Our target today is the PPC domain-containing protein from Clostridium perfringens, possibly just one domain of it. PPC domains are small bacterial domains often found at the C-terminal end of secreted peptidases. Here is the chain.

Target sequence: MEIIECLYSIDIQNPSDLNIVVENLDNIKMNWLLYSADDLSNYVDYANVGGNKLSNTCKLNPGKYYLCVYQFENSGTGNYTVNLQNK

The binder is an antibody Fv, with a heavy chain, HC, and a light chain, LC. Each chain is numbered sequentially from its first residue.

Starting design: VH: EVQLVQSGAEVKKPGDSLKISCKGSGYTFTDYWIGWVRQKPGKGLEWMGIISPYDSDTRYSPSSLGQVSISVDKSISTAYLQWSSLKASDTAMYYCARSEEGTESTKLSGILAYWGQGTLVTVSS VL: QSVLTQPPSVSAAPGQKVTISCSGSNSIVDQLIASWYQQLPETAPKLLIYENDKRASGIPDRFSGSKSGTSATLGITGLQTGDEADYYCGTWEVRRDYGVFGTGTKVTVL

A model of the two together, with the target as the first chain:
């Protein structure tokens, strides 16, 4: 069973290389997916490998995006941090 | 040459434990994921799980989770598939396969580029 | 649990073309990045196509892959008796974090 948190809205004004890092603080299996607000049925990028630090640099056109974190432990939620940085 | 050589056929009874092996050669073992695929008699391929030999990061299909254990011993370039108590429904051919993706990649897409010869496991009373 | 559906069988005479479809739920198909595997009788599977349309090393160009609309497709042209095998599509279910194979297609050369 997974827990989904789509809590991070990202506005991109100009074509950007955005580095997204999600750091797992409680050793809970997780991944993240990035969606365009224009099409929430299709992810535009993701990271599912990196142990406690899931990082990817996404090439993004201008627009609004949602970053969704998926946690796969049924025993509750784990703590994590989100860092977004233009490259 | 990349090779995956699996342990030999097994004939077992329900309730037996079993650990089958897959030894990789011709490449740096810790650089690529190892997956396990089941094929029951007369049936199709069923994805079971995959492991990174680098850090033992492991993913299971819903049907395999809690039913089998996937592990590695990177000192001998070997991956394992293990049952604590076999059932007759575990009768199948079991393949190991090496990923196309490296263990350093941030994305696992499950492309299985190189395959072992298979291990036939027969479980009958 | 996710399912990739393939036709159970296809057949054609030598020299002809066959195509094999692979489809899943709408969300899977829209994001589908397909691999294709050939399993000759009594042998281990072999990777043919990855990333929808890229041939694995040593695979002849009469094997091709594509993705159109809601389906991934394997094409085999110039069908040969040695192509008689089972064919499986495969993908990674990113949201659920595990691999999935298609139901399999038997190709028969008439």
């Amino acid at each position: 069973m997974e827990i989904i948190e789509c809590l991070y809205s990202i506005d991109i004004q100009n074509p950007s290389d955005l580095n997204i890092v999600v750091e797992n603080l409680d050793n809970i299996k997780m991944n993240w997916l990035l969606y365009s607000a224009d099409d929430l049925s299709n992810y535009v990028d993701y990271a599912n490998v990196g142990g406690n630090k899931l990082s990817n640099t996404c090439k993004l056109n201008p627009g609004k995006y949602y970053l969704c974190v998926y946690q796969f432990e049924n025993s509750g939620t784990g703590n994590y941090t989100v860092n977004l940085q233009n490259k | 040459e990349v090779q995956l050589v699996q342990s030999g056929a097994e004939v077992k009874k329900p309730g037996d434990s079993l650990k089958i092996s897959c030894k990789g050669s011709g490449y740096t073992f810790t650089d690529y994921w190892i997956g396990w695929v089941r094929q029951k008699p007369g049936k199709g391929l069923e994805w079971m799980g995959i492991i990174s030999p680098y850090d033992s990061d492991t993913r299971y299909s819903p049907s395999s989770l809690g039913q089998v254990s996937i592990s590695v011993d990177k000192s001998i370039s070997t991956a394992y598939l293990q049952w604590s108590s076999l059932k007759a429904s575990d009768t199948a051919m079991y393949y190991c396969a090496r990923s196309e993706e490296g263990t350093e990649s941030t994305k696992l897409s499950g492309i299985l580029a190189y395959w072992g010869q298979g291990t036939l496991v027969t479980v009958s009373s | 649990q996710s399912v990739l559906t393939q036709p159970p069988s296809v057949s054609a005479a030598p020299g002809q073309k066959v195509t094999i479809s692979c489809s899943g739920s709408n969300s899977i198909v829209d994001q589908l990045i397909a691999s294709w595997y050939q399993q000759l009788p009594e042998t281990a599977p072999k990777l043919l196509i990855y990333e929808n349309d890229k041939r694995a090393s040593g695979i002849p160009d009469r094997f091709s892959g594509s993705k159109s609309g809601t389906s991934a497709t394997l094409g085999i042209t110039g069908l040969q008796t040695g192509d008689e095998a089972d064919y499986y599509c495969g993908t990674w279910e990113v949201r659920r974090d595990y691999g999935v194979f298609g139901t399999g297609t038997k190709v028969t050369v008439l």

Every structure and every binding effect in this talk is computed by a model; none has been measured in an experiment.

Now the site. It combines strand residues, among them the target's N31, Y35, D45, Y46, S55 and Y70, with loops around E2 to E5, K29, D39 to Y43, N48 to V49 and F72 to E73. So it is rich in tyrosine, dotted with acids, and has a lysine at one edge. In the starting model, HC lies mainly over D45 to V49, with HC K107 in a salt bridge to the target's D45. LC covers the tyrosines through Q31, V94 and R95.

Each design changes the parent, meaning the best design so far. Try to guess each result before I give it.

The first design carries three substitutions: T106Y and S109N in CDR-H3 of HC, and I33R in CDR-L1 of LC. Predicted affinity is higher, so all three carry forward into the new parent. Position 106 keeps its backbone hydrogen bonds to the target's N48 and V49 and still packs on S55, while position 109 stays at the margin near Y46. The clearest change is at LC 33: isoleucine had no steady contact, whereas arginine packs on the target's Y43 and hydrogen-bonds to its backbone. A polar, charged side chain probably suits this spot better, but the three substitutions arrive together and none can claim the gain.

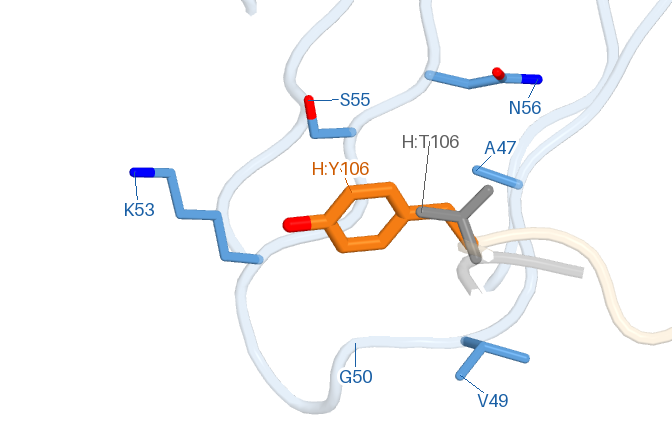
HC T106Y close up, with the old side chain in gray, the new one in orange and target residues including V49, S55 and N56 in blue. These views use one predicted model apiece and draw its polar contacts as dashes; the discussion ignores those that don't recur across predictions.

Next, two substitutions in CDR-H3 of HC: Y106T, which restores the starting residue, and K107Y. The predicted effect is strongly negative, and the parent stays. T106 keeps the backbone bonds to the target's N48 and V49 and packs on S55 and N56. At 107, lysine's salt bridge to D45 disappears, and tyrosine only packs on Y46. Losing a positive charge opposite an acid is a likely part of the cost, though the pair is not separated.

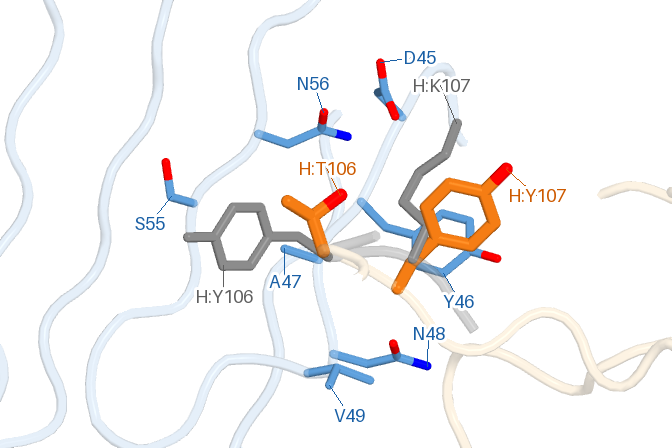
HC Y106T and K107Y, with target residues including D45, Y46, N48 and S55.

The same loop again: K107R and L108I in HC. Predicted affinity is lower, and the parent is unchanged. Yet R107 keeps both the salt bridge to the target's D45 and the packing on Y46, and I108 keeps its backbone bonds to Y46 and N48 while adding packing on N48 and V49. These contacts do not explain the drop.

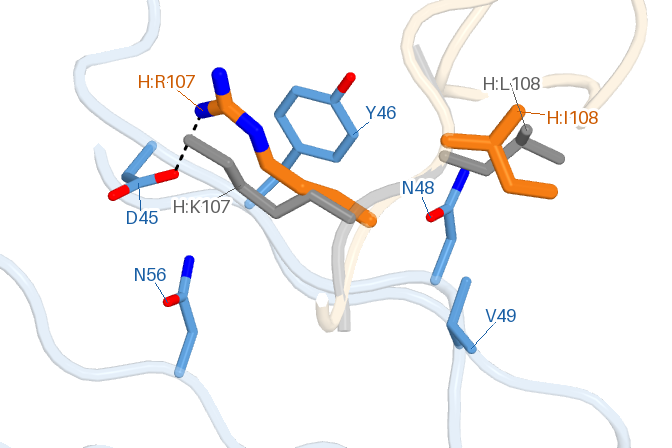
HC K107R and L108I, with the target's D45, Y46, N48 and V49.

The next design takes Y106S and K107F in HC, plus R95K in CDR-L3 of LC. The predicted effect is negative, and large; we keep the parent. S106 holds its backbone bonds but loses the packing on the target's S55. F107 packs on Y46 without the salt bridge to D45. K95 still packs on Y70 but gives up arginine's hydrogen bonds to Y35 and Y70. An uncharged ring facing D45 is again a plausible liability, but three changes share this result.

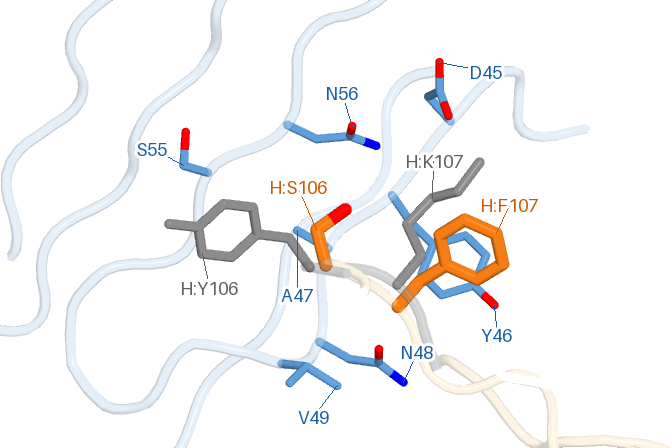
HC Y106S and K107F, with target residues including D45, Y46, V49 and S55.

Now a single substitution in CDR-H2: HC R59M. Predicted affinity is lower, so R59 stays. The arginine sits uncomfortably near the target's K29, positive beside positive, but it also hydrogen-bonds to the backbone of N48. Methionine merely grazes V49. The lost polar contact seems to matter more than relief from the like charge.

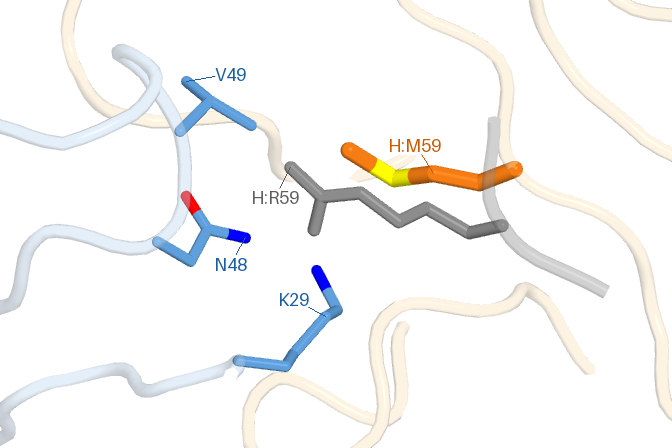
HC R59M beside the target's K29, N48 and V49.

Position 59 returns, this time as HC R59Y, together with R96K in CDR-L3 of LC. The predicted effect is negative, and neither substitution is kept. Y59 packs on the target's K29 and V49 but lacks arginine's bond to the N48 backbone. At LC 96, both arginine and lysine are only marginal here. Elsewhere, LC Q31 loses its backbone pairing with S41. Extra packing by tyrosine apparently doesn't make up for what is lost, though the R96K change clouds the reading.

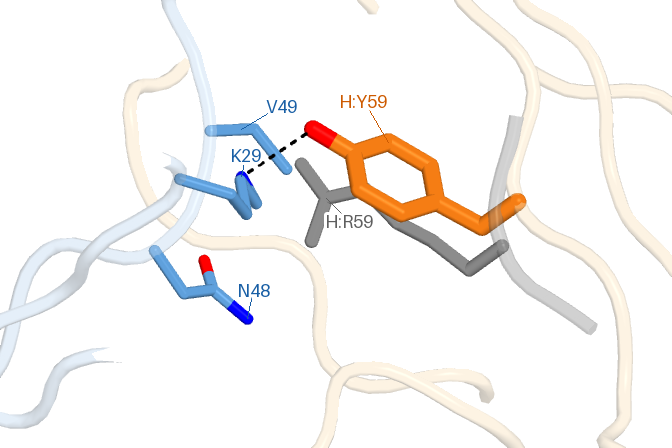
HC R59Y beside the target's K29, N48 and V49.

Next we pair HC L108Y, in CDR-H3, with LC D30E, in CDR-L1. Predicted affinity is lower, and the parent holds. Y108 packs on the target's V49 but drops one backbone bond, to Y46. At LC 30, aspartate hydrogen-bonds to Y35 and packs on Y35 and Y43; glutamate keeps the charge but loses Y35, pairing instead through its backbone with S41. The longer acid may simply fit less well, though either substitution could be responsible.

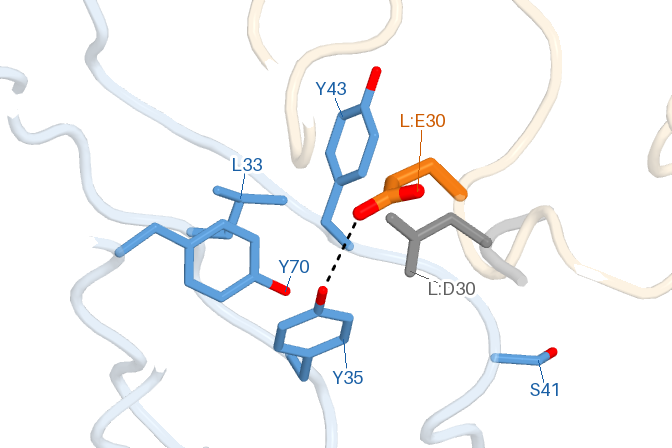
LC D30E with target residues including Y35, S41 and Y43.

Two methionines now: HC L108M in CDR-H3 and LC V94M in CDR-L3. Predicted affinity is higher, and both join the parent. The listed contacts say little about why. M108 keeps its backbone bond to the target's N48 and loses the one to Y46. M94 keeps valine's contacts, a backbone bond to N31 and packing on L33, Y43 and Y46. The model doesn't tell us which methionine helps.

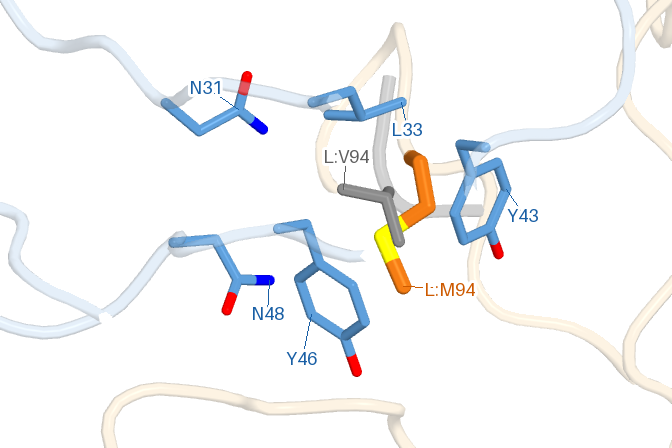
LC V94M with the target's L33, Y43 and Y46 among the residues drawn.

Three LC substitutions follow: D30T in CDR-L1, and R95E and D97H in CDR-L3. The predicted effect is strongly negative, and none is kept. T30 loses aspartate's contacts with the target's Y35 and Y43. E95 still packs on Y70 but no longer hydrogen-bonds to Y35 or Y70. H97 actually gains contacts, with N31 and N48, and keeps F72. Reversing the charge at 95, on a surface with several acids, is a reasonable suspect, but not an isolated one.

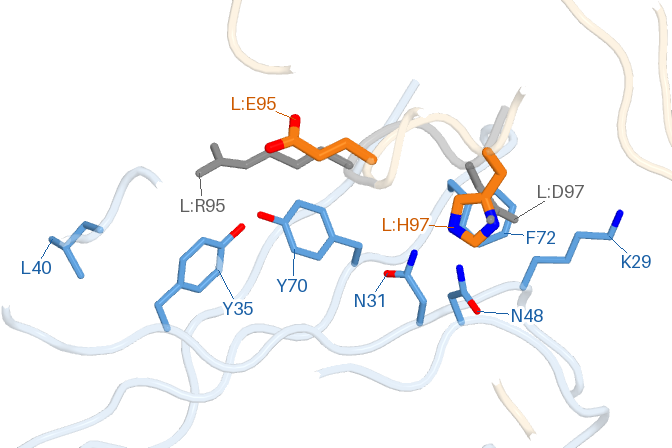
LC R95E and D97H with target residues including N31, Y35, N48, Y70 and F72.

Stay in CDR-L1 for LC D30T and R33S. Predicted affinity is much lower, and the parent remains. T30 again loses the target's Y35 and Y43, while S33 gives up arginine's packing on Y43 and its bond to that residue's backbone. Two small side chains probably leave the tyrosines poorly engaged; the split between them is unknown.

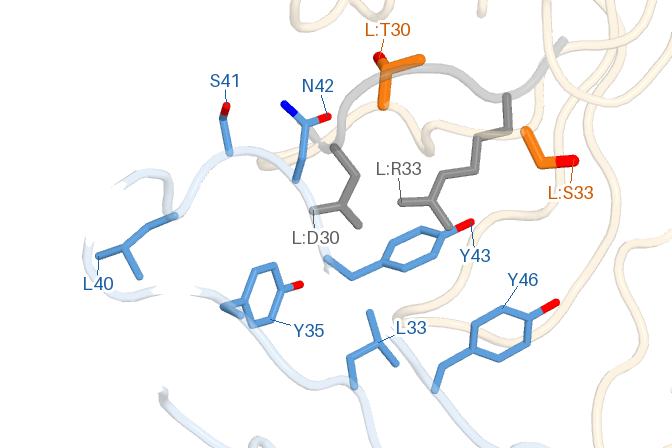
LC D30T and R33S with target residues including Y35, S41, N42 and Y43.

One substitution in CDR-L3: LC D97S. The predicted effect is positive, and S97 becomes part of the parent. Both aspartate and serine pack on the target's F72. Around them, HC R59 now also packs on F72, and HC Y60 packs on E73 and makes a backbone bond to it, while HC Y106 loses S55. Removing a negative charge may ease the fit to this acid-bearing edge.

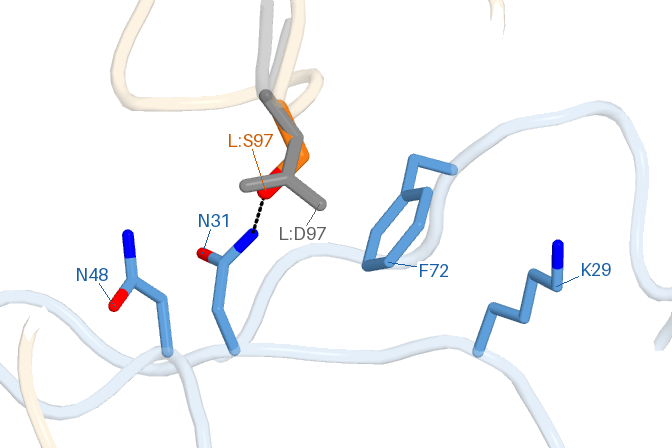
LC D97S with the target's N31, N48 and F72 among the residues drawn.

Its neighbor is next: LC R96Y. Predicted affinity is lower, and R96 stays. In the current parent, this arginine forms a salt bridge with the target's E5, packs on I3 and hydrogen-bonds to the backbones of I3 and Q71. Tyrosine packs on E2, I4, Y70 and F72 instead, and LC R95 loses its salt bridge to E2. Aromatic packing seems a poor trade for charge pairing here.

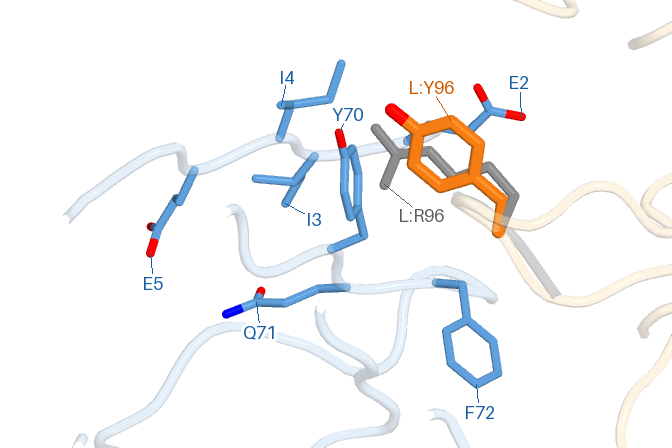
LC R96Y with target residues including E2, I3, E5, Y70 and F72.

The same position takes phenylalanine, R96F, alongside V29S in CDR-L1 of LC. The predicted effect is negative, and the parent is unchanged. F96 packs on the same four target residues as tyrosine did, again without the salt bridge to E5. V29 had only marginal contact and S29 has none, but LC D30 also loses Y35 and Y43. Losing the charge is the likely common thread with tyrosine.

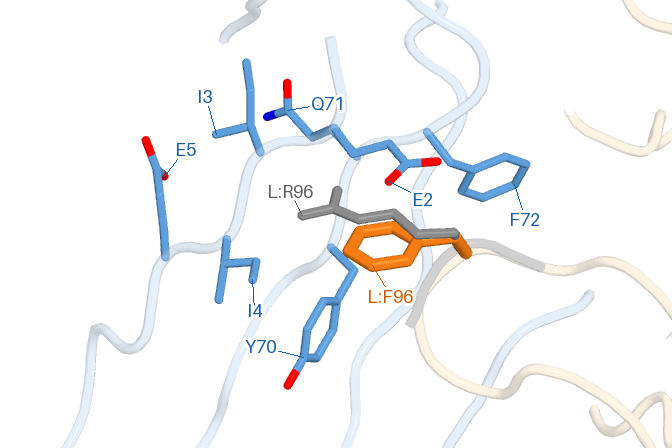
LC R96F with target residues including E2, I3, E5, Y70 and F72.

Now HC R59V in CDR-H2 and LC Q31S in CDR-L1. Predicted affinity is much lower, and both are dropped. V59 has no steady contact, where arginine reached the backbone of the target's N48 and packed on F72. S31 packs on Y43 but loses the backbone pairing with S41 and the packing on N42. HC Y60 also lets go of E73. Shorter, less capable side chains at both positions fit the loss, without telling us how to divide it.

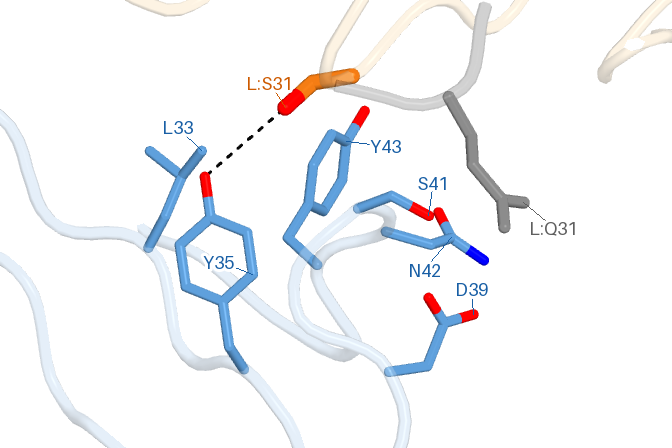
LC Q31S with target residues including S41, N42 and Y43.

A small one: HC T58S in CDR-H2. Predicted affinity is essentially unchanged, so the parent keeps its threonine. Both residues make the same backbone hydrogen bond to the target's K29, which fits a position where the side chain matters little.

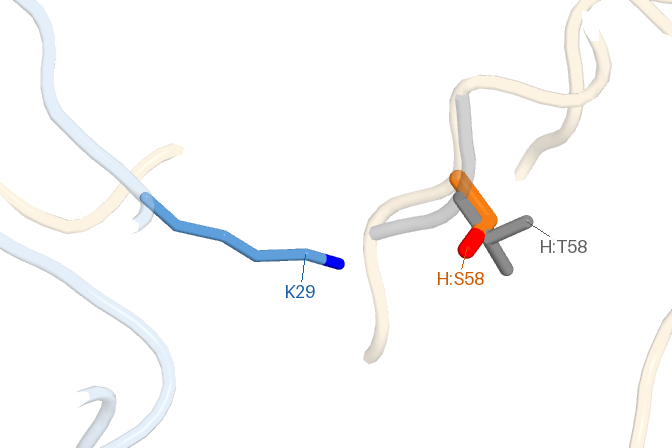
HC T58S beside the target's K29.

Finally, LC D30L in CDR-L1, on its own. The predicted effect is negative, and D30 remains. Leucine only brushes the target's S41, losing the hydrogen bond to Y35 and the packing on Y35 and Y43. Nearby, Q31, R95 and R96 each lose a hydrogen bond. A greasy side chain is probably a poor stand-in for an acid beside these tyrosines.

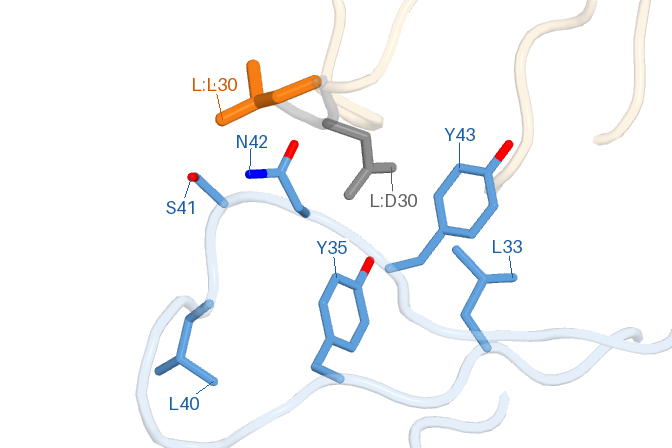
LC D30L with target residues including Y35, S41, N42 and Y43.

That leaves the parent from LC D97S as the overall best. It carries T106Y, L108M and S109N in HC, and I33R, V94M and D97S in LC. Its predicted affinity is far higher than that of the starting design.

Final design: VH: EVQLVQSGAEVKKPGDSLKISCKGSGYTFTDYWIGWVRQKPGKGLEWMGIISPYDSDTRYSPSSLGQVSISVDKSISTAYLQWSSLKASDTAMYYCARSEEGTESYKMNGILAYWGQGTLVTVSS VL: QSVLTQPPSVSAAPGQKVTISCSGSNSIVDQLRASWYQQLPETAPKLLIYENDKRASGIPDRFSGSKSGTSATLGITGLQTGDEADYYCGTWEMRRSYGVFGTGTKVTVL

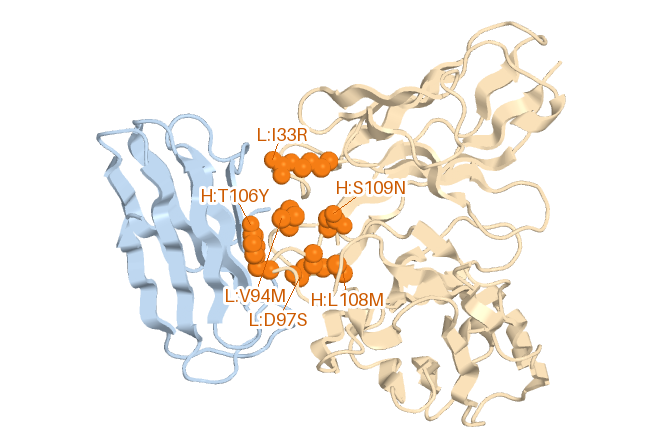
The whole final complex, target in pale blue and binder in pale orange, with side chains that differ from the start as orange spheres.

So what does this target want, as far as the predictions go? They favor charge placed opposite charge. HC 107 wants a lysine facing D45: both designs with an aromatic there fall far, and even arginine comes with a loss, though always in company. LC 96 wants arginine near E5, since tyrosine alone lowers predicted affinity. LC 95 also looks best as arginine, beside E2, Y35 and Y70, although lysine and glutamate were only tried in combinations.

Polar reach matters too. HC 59 favors arginine for the N48 backbone, and methionine alone is a step down. LC 30 favors aspartate against Y35 and Y43; leucine alone hurts. LC 33 probably prefers arginine on Y43, and LC 31 glutamine near S41 and N42, but neither is isolated. Serine at LC 97 is a gain on its own. Tyrosine at HC 106 and methionines at HC 108 and LC 94 sit in the best design with their individual shares unknown, while HC 58 tolerates threonine or serine.

What the predictions advise against is swapping these charged residues for greasy or aromatic ones, even when the replacement packs well, and trimming the CDR-L1 side chains that meet the tyrosines.